User: A phenylalanine sits among the alanines of a largely helical patch on my target, a protein containing DUF498. How does my nanobody meet that patch?

Target: MIPKSGNRFSDKIMPRQTTNRPDAPHLPRSAPIEAYGNGGFAFAEMSHRGSLLCLPDAIWAWPVTKVGEIDEYSLARVFAAANAIDTLIVGTGTDVWMPPRGLREALRAVHIVLDPMQTGPAIRTYNIMIGERRRVAAALIAVP

Starting nanobody: EVQLVESGGGLVQAGGSLRLSCVASGIDVEDTRLAWYRQPPGNERDWVATINDDKTYYADSVKGRFTVSRDNAKNTLYLQMNSLEPEDTATYYCWDIQNNIWGQGTLVTVSS

Here is the predicted structure of the unmutated complex.
Amino acid sequence: MIPKSGNRFSDKIMPRQTTNRPDAPHLPRSAPIEAYGNGGFAFAEMSHRGSLLCLPDAIWAWPVTKVGEIDEYSLARVFAAANAIDTLIVGTGTDVWMPPRGLREALRAVHIVLDPMQTGPAIRTYNIMIGERRRVAAALIAVP
Amino acid sequence: EVQLVESGGGLVQAGGSLRLSCVASGIDVEDTRLAWYRQPPGNERDWVATINDDKTYYADSVKGRFTVSRDNAKNTLYLQMNSLEPEDTATYYCWDIQNNIWGQGTLVTVSS
């Protein structure tokens, strides 16, 4: 089986795009992120334009476009699912992000280790961890 | 329907104490992961403390001065704040983590 690496799109053609529904996930399960770029992501033979929140039981649209918007409100679904998550990978786009100490400690108080990195490496790390059946979530800011 | 109502805020001089209350309905505080947050004027909301599985966790800025407790019979979460300083001035919020429900907040003003 060829492992999924989460590479950038090789052209501007994207798979069938999802319809944004704020009350429902794009996918009611986890899946590897197969490609990224062009402001979006491909997974499970579909694509999404915009940022993603990947939980152990669902993949959601994430209305975050920059690191300054990452907080308890934007991560509320992560906190709600904390019983199923040991590690939250945050793909920060192309920015360097210094997580607020209070956010890191609040996640630690519900037993989640925060692991920020740029979106490309975040996808590759996430894909490895779900393949290992690890208790992982990813919050991924989209890049061009 | 889950509701959280904070109270006990007010004006206090530096060095003083206040106890905040968060009365819950629609949940049992005994079984719920709950947190205190505060929002200083003109600033972002900051984590203060969490109670989870009868363990309590505190931000470094409040350790030793603030204590979280609960009264299960009154379905109430408390925040005891001692040795208050002007930097503690904020609106304090109670948060039901699992249901993503916030209270309306209670204002604490610490004068020098």
């Amino acid at each position: 089986m060829i492992p999924k690496s989460g590479n950038r799109f090789s052209d501007k053609i994207m798979p069938r795009q999802t319809t944004n529904r704020p009350d429902a996930p794009h996918l009611p399960r986890s899946a590897p992120i197969e490609a990224y770029g062009n402001g979006g992501f491909a997974f499970a033979e579909m694509s999404h334009r915009g940022s993603l929140l990947c939980l152990p039981d669902a993949i959601w649209a994430w209305p975050v476009t920059k690191v300054g918007e990452i907080d308890e409100y934007s991560l509320a679904r992560v906190f709600a699912a904390a019983n199923a998550i040991d590690t939250l990978i945050v793909g920060t786009g192309t920015d360097v992000w210094m997580p607020p100490r209070g956010l890191r400690e609040a996640l630690r108080a519900v037993h989640i280790v925060l692991d920020p990195m740029q979106t490309g490496p975040a996808i590759r790390t996430y894909n490895i961890m779900i393949g290992e059946r690890r208790r992982v979530a990813a919050a991924l800011i989209a890049v061009p | 329907e889950v509701q959280l109502v904070e109270s006990g805020g007010g004006l206090v001089q530096a060095g003083g104490s206040l106890r905040l209350s968060c009365v819950a309905s629609g949940i049992d505080v005994e079984d719920t992961r709950l947190a205190w947050y505060r929002q200083p004027p003109g600033n972002e909301r900051d984590w203060v403390a969490t109670i989870n599985d009868d363990k309590t966790y505190y931000a470094d800025s409040v350790k030793g001065r603030f204590t979280v407790s609960r009264d299960n019979a009154k379905n109430t979460l408390y925040l005891q704040m001692n040795s208050l300083e002007p930097e503690d001035t904020a609106t304090y919020y109670c948060w039901d983590i699992q249901n993503n429900i916030w209270g309306q907040g209670t204002l604490v003003t610490v004068s020098s």

Model: The structures and outcomes here are all predicted, and none is measured. Numbering runs sequentially along each chain, without an antibody scheme.

That phenylalanine, target F79, lies against W95 and I97 of the binder's CDR3. Binder CDR2 gathers around target A109, CDR1 reaches target N83, and framework residues meet target E72, Y73, R101, E105 and A106. Each variant is compared with its parent, the best design so far.

User: Binder Q98 only grazes target A80. What does Q98G do?

Model: It scores far below the parent and is dropped. No reliable binding arrangement emerges. So faint a contact hardly explains that, though glycine may make CDR3 too flexible.

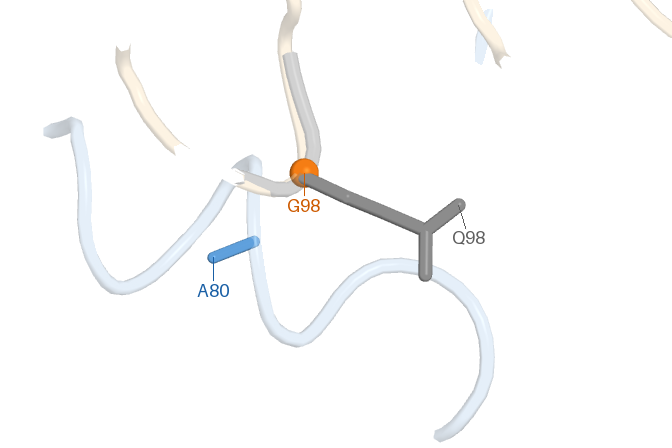
Q98G overlaid on the parent's pose near target A80, with the old side chain gray, the new residue orange and target residues blue. In every panel, a dashed line is a polar contact in that particular model; a bond that most other predictions lack is treated as absent in the text.

User: And I97L, where the binder's isoleucine rests against target F79?

Model: That comes out far ahead in the prediction and becomes the parent. Leucine also rests against target F79, so the contacts don't explain the gain. Its different branching may fit these surroundings better.

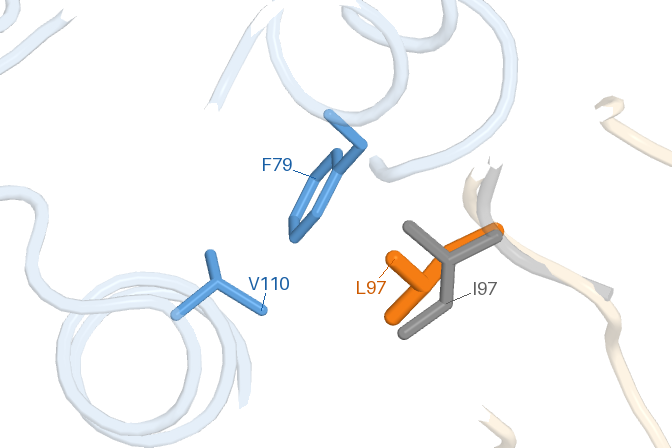
I97L beside target F79 and V110.

User: Binder R33 hydrogen-bonds to target N83, binder Y57 leans on target A109, and binder Y58 has no lasting contact. How does R33Y/Y57L/Y58R fare?

Model: It falls far behind in the prediction, with no dependable placement on the target. Losing the arginine's hydrogen bond or the ring at binder position 57 could matter, but the mutations can't be separated.

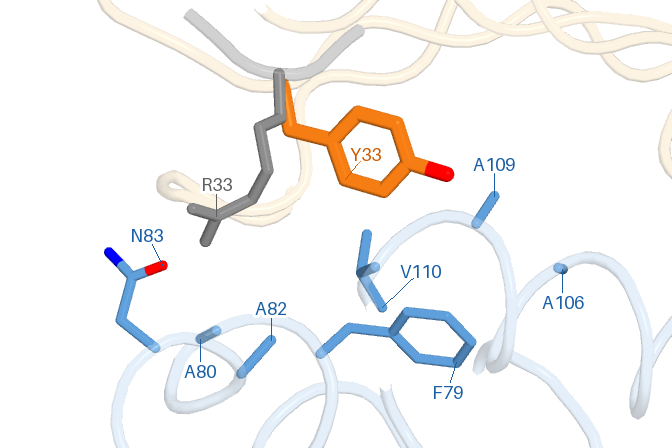
R33Y overlaid on the parent's pose, near target F79, N83 and V110.

User: What about R33S/Y57F/Y58H, replacing the same partners of target N83 and A109?

Model: The parent stays, as this variant scores far below it. Its docking is uncertain. Phenylalanine keeps a ring at binder position 57, while serine may be too short to reach target N83, though any of the mutations could be responsible.

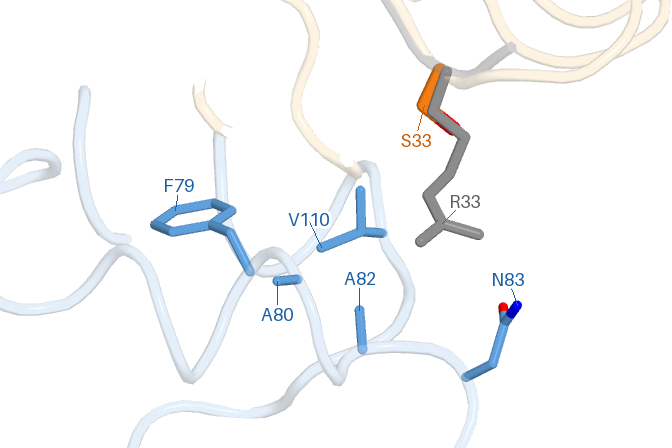
R33S overlaid on the parent's pose, near target F79, N83 and V110.

User: Y57D/A59D/L97T changes the binder residues lying against target A109 and F79, plus an alanine brushing target E105. What happens?

Model: It comes out far behind in the prediction, without a settled complex. Added aspartates may be repelled by target E105, and threonine offers target F79 less nonpolar surface. Neither explanation is isolated here.

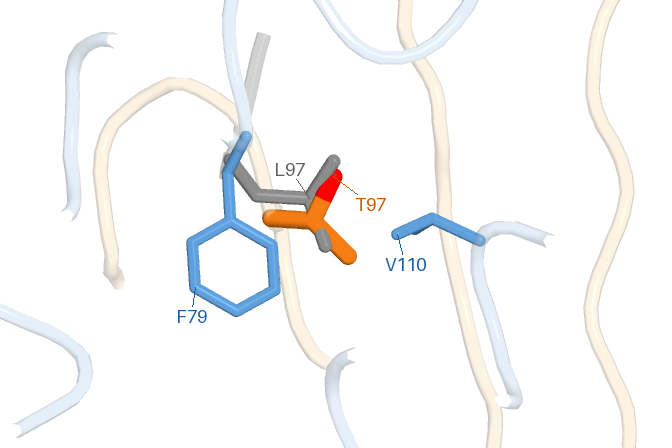
L97T beside target F79 and V110.

User: And R33H/T50K/L97I, at the binder residues meeting target N83, A109 and F79, respectively?

Model: This scores far below the parent, which still carries only I97L. The binder can't be placed reliably. Histidine may fall short of target N83, or a long, charged lysine may crowd target A109, but the individual effects are unknown.

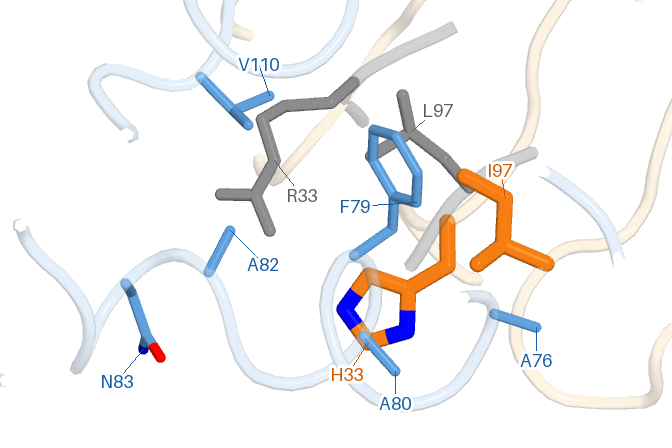
L97I and R33H, with target A76, F79, N83 and V110.

User: Binder D31 and T32 have no stable target contact, while binder R33 bonds to target N83. What does D31N/T32N/R33K give?

Model: A variant that scores above the parent and replaces it. Binder K33 keeps the hydrogen bond to target N83 and adds packing against target V110, while neither asparagine makes a steady contact. Lysine's amine and hydrocarbon stem plausibly suit this polar and nonpolar pair, although the asparagines could contribute by shaping CDR1.

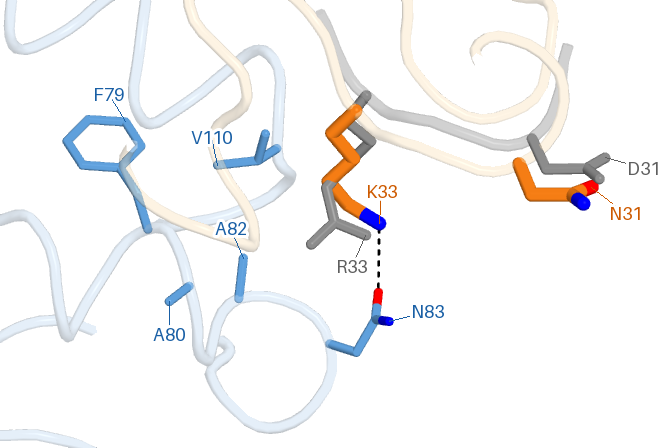
R33K and D31N, with target F79, N83 and V110.

User: What if binder A59, which just brushes target E105, undergoes A59Y?

Model: The prediction puts it far behind and yields no trustworthy arrangement. There may be too little room for a tyrosine ring where a methyl group fits.

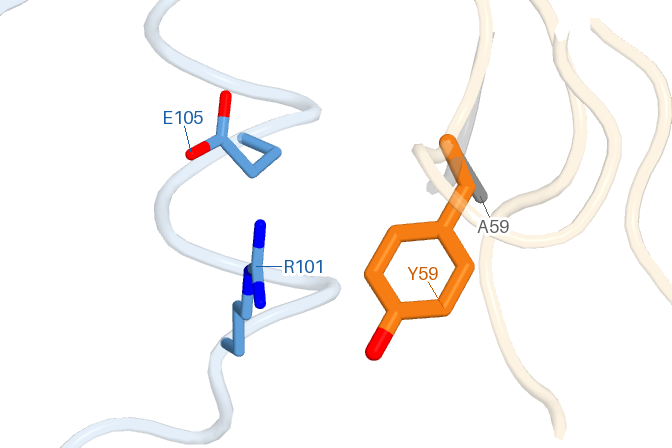
A59Y near target R101 and E105.

User: How about Y57I, replacing the binder ring that lies on target A109?

Model: It scores far below the parent. Isoleucine only skims target R101 and E105. Binder T50 and N52 also lose their contacts with target A109. Binder R45 gains packing against target Y73, and binder D60 no longer sits near the like-charged target E105, but these apparently don't compensate. The tyrosine may help seat CDR2 as a whole.

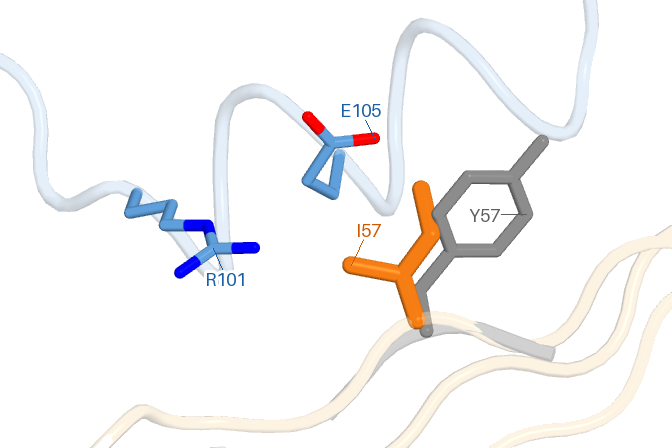
Y57I near target R101 and E105, with the parent overlaid on the new pose.

User: Binder L97 sits against target F79. What does reverting it with L97I do in this parent?

Model: It comes out ahead in the prediction and is carried forward. Isoleucine keeps the contact with target F79, and binder N52 gains a hydrogen bond to target H111. The preference is the reverse of that with the original CDR1, which suggests that the better isomer depends on the neighbouring loop, perhaps through a small change in seating.

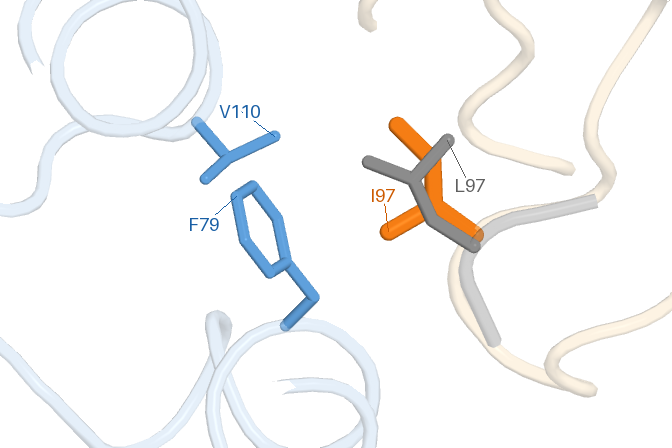
L97I beside target F79 and V110.

User: And D28T, at a binder CDR1 residue with no persistent target contact?

Model: It scores about level with the parent, so D28 stays. Threonine makes no persistent contact either, which probably explains why removing the charge matters little.

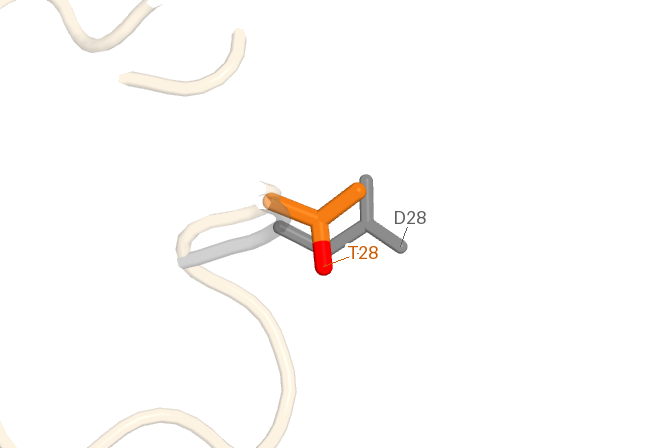
D28T, with no target residue close enough to draw.

User: Binder T50 nestles against target A109. How does T50S do?

Model: Far behind the parent in the prediction, with no well-defined docking. Serine keeps the hydroxyl but lacks threonine's methyl group, which may be what fills the space beside the small target alanine.

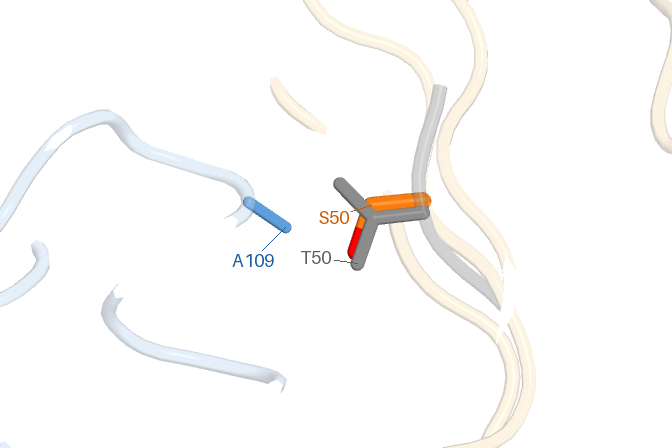
T50S beside target A109.

User: What about I97V, at the binder's contact with target F79?

Model: Valine scores far below isoleucine, and the complex becomes uncertain. It has the same branching near the backbone but one carbon fewer, so it may lack the reach to the target ring that isoleucine and leucine share.

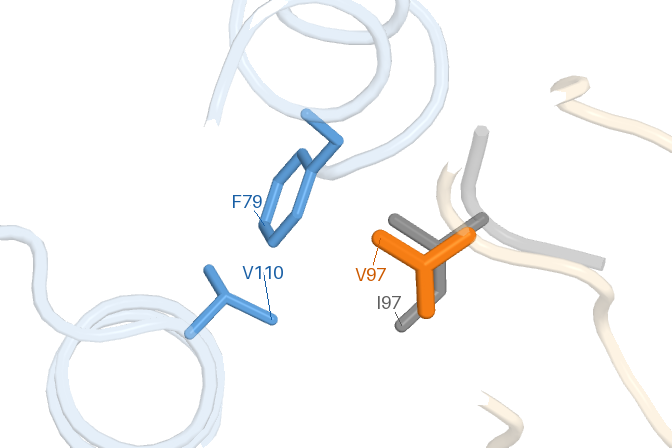
I97V beside target F79 and V110.

User: Y57W puts a different aromatic where the binder's tyrosine meets target A109. What is the result?

Model: The variant comes out far behind in the prediction and has no reliable placement. Being aromatic seems insufficient here: tryptophan may be too bulky, or the tyrosine's hydroxyl may matter.

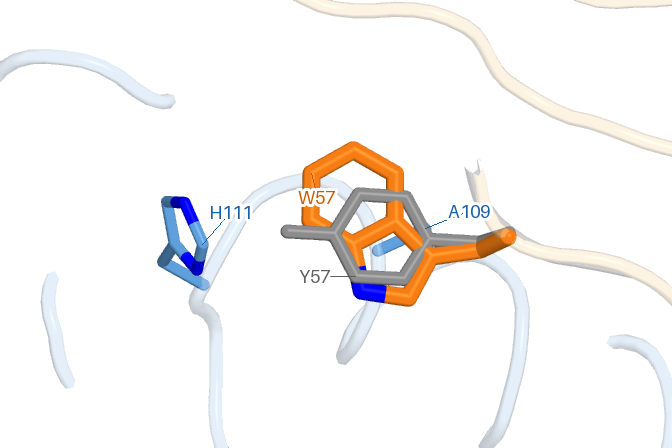
Y57W overlaid on the parent's pose, near target A109 and H111.

User: Binder W95 lies against both target E72 and F79. What follows from W95H?

Model: It scores far below the parent, and no convincing complex forms in the model. Histidine is smaller and more polar, so it probably can't cover the surface between those target residues as tryptophan does.

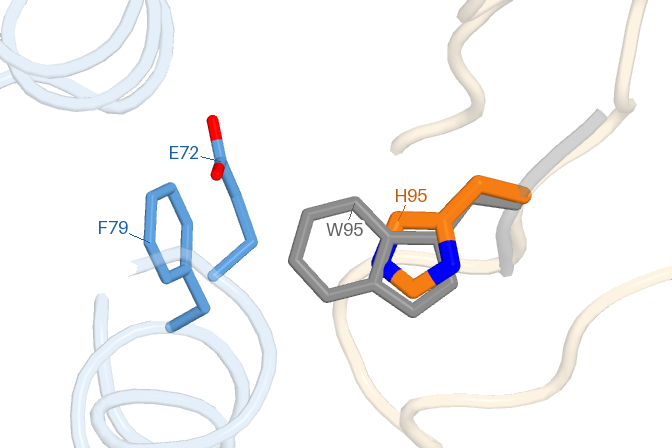
W95H overlaid on the parent's pose, near target E72 and F79.

User: Binder T50 and Y57 touch target A109, and binder N100 touches target A76. How does T50V/Y57Q/N100T compare?

Model: It lands far behind in the prediction, despite new contacts. Binder Q57 hydrogen-bonds to target R101 and lies against target E105, binder T100 meets target F79 and A80, and binder V50 only grazes target E105 and A109. Binder W47 trades target A106 for G102, and binder N52 loses its hydrogen bonds to target A109 and H111. Loosening that end of the site plausibly outweighs the gains, though no single mutation can be blamed.

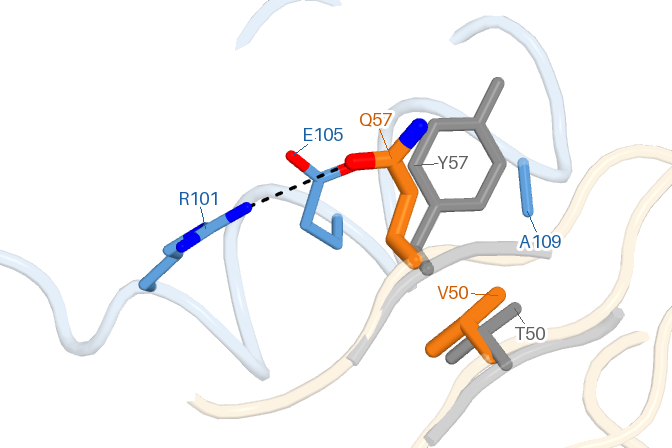
Y57Q and T50V near target R101, E105 and A109, with the parent overlaid on the new pose.

User: Binder N52 hydrogen-bonds to target H111 and the backbone of target A109. What does N52S do?

Model: It scores far below the parent. Serine makes only glancing contact with target A109, and the salt bridge from binder D60 to target R101 disappears too. A short hydroxyl probably can't span the partners that the amide reaches.

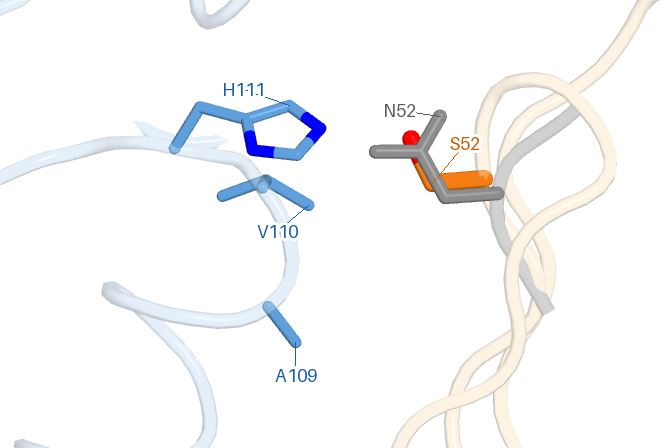
N52S near target A109, V110 and H111.

User: And N52I, replacing that same link to target A109 and H111?

Model: This variant comes out far behind in the prediction. Isoleucine merely brushes target V110, and the binder shifts. Binder K33 leaves target N83 and V110 to bond with the backbone of target A80, and binder R45 loses its hydrogen bond to target Y73. Binder W47 picks up target A109, and the backbone of binder D60 bonds to target E105. As with serine, losing the amide's hydrogen bonds seems to unsettle distant contacts.

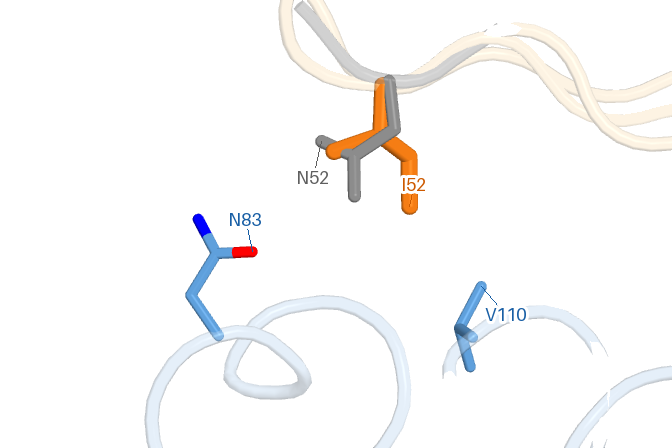
N52I near target N83 and V110, with the parent overlaid on the new pose.

User: Which design is best overall?

Model: The one carrying D31N/T32N/R33K, with position 97 back to isoleucine. It scores far above the start, and its interface is predicted with confidence.

Final nanobody: EVQLVESGGGLVQAGGSLRLSCVASGIDVENNKLAWYRQPPGNERDWVATINDDKTYYADSVKGRFTVSRDNAKNTLYLQMNSLEPEDTATYYCWDIQNNIWGQGTLVTVSS

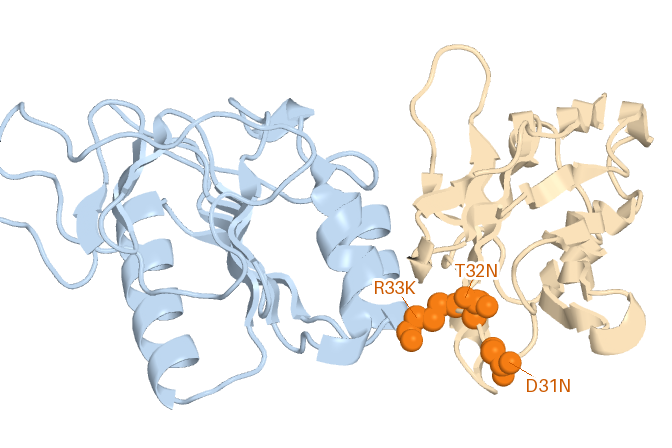
The final complex, with the target pale blue, the binder pale orange and side chains that differ from the start as orange spheres.

User: What does this target want from a binder?

Model: The predictions favor nonpolar cover for target F79: a broad tryptophan at binder position 95, and isoleucine or leucine at 97, depending on CDR1. Around target A109 they favor a close fit from binder T50 and Y57, with the amide of binder N52 bonding to the target backbone and H111. Lysine at binder position 33 serves target N83 and V110, though its benefit is seen only alongside binder N31 and N32.

In the binder framework, Y37 meets target E72, R45 and W102 meet target Y73, W47 meets target E105 and A106, and D60 pairs with target R101. No mutation tests those positions.

The predictions disfavor smaller side chains at binder positions 50, 52, 95 and 97, a nonpolar replacement for N52, swapping out Y57, a bulky ring at 59 and glycine at 98. Against this alanine-rich surface, even one missing methyl group can cost a great deal of predicted binding.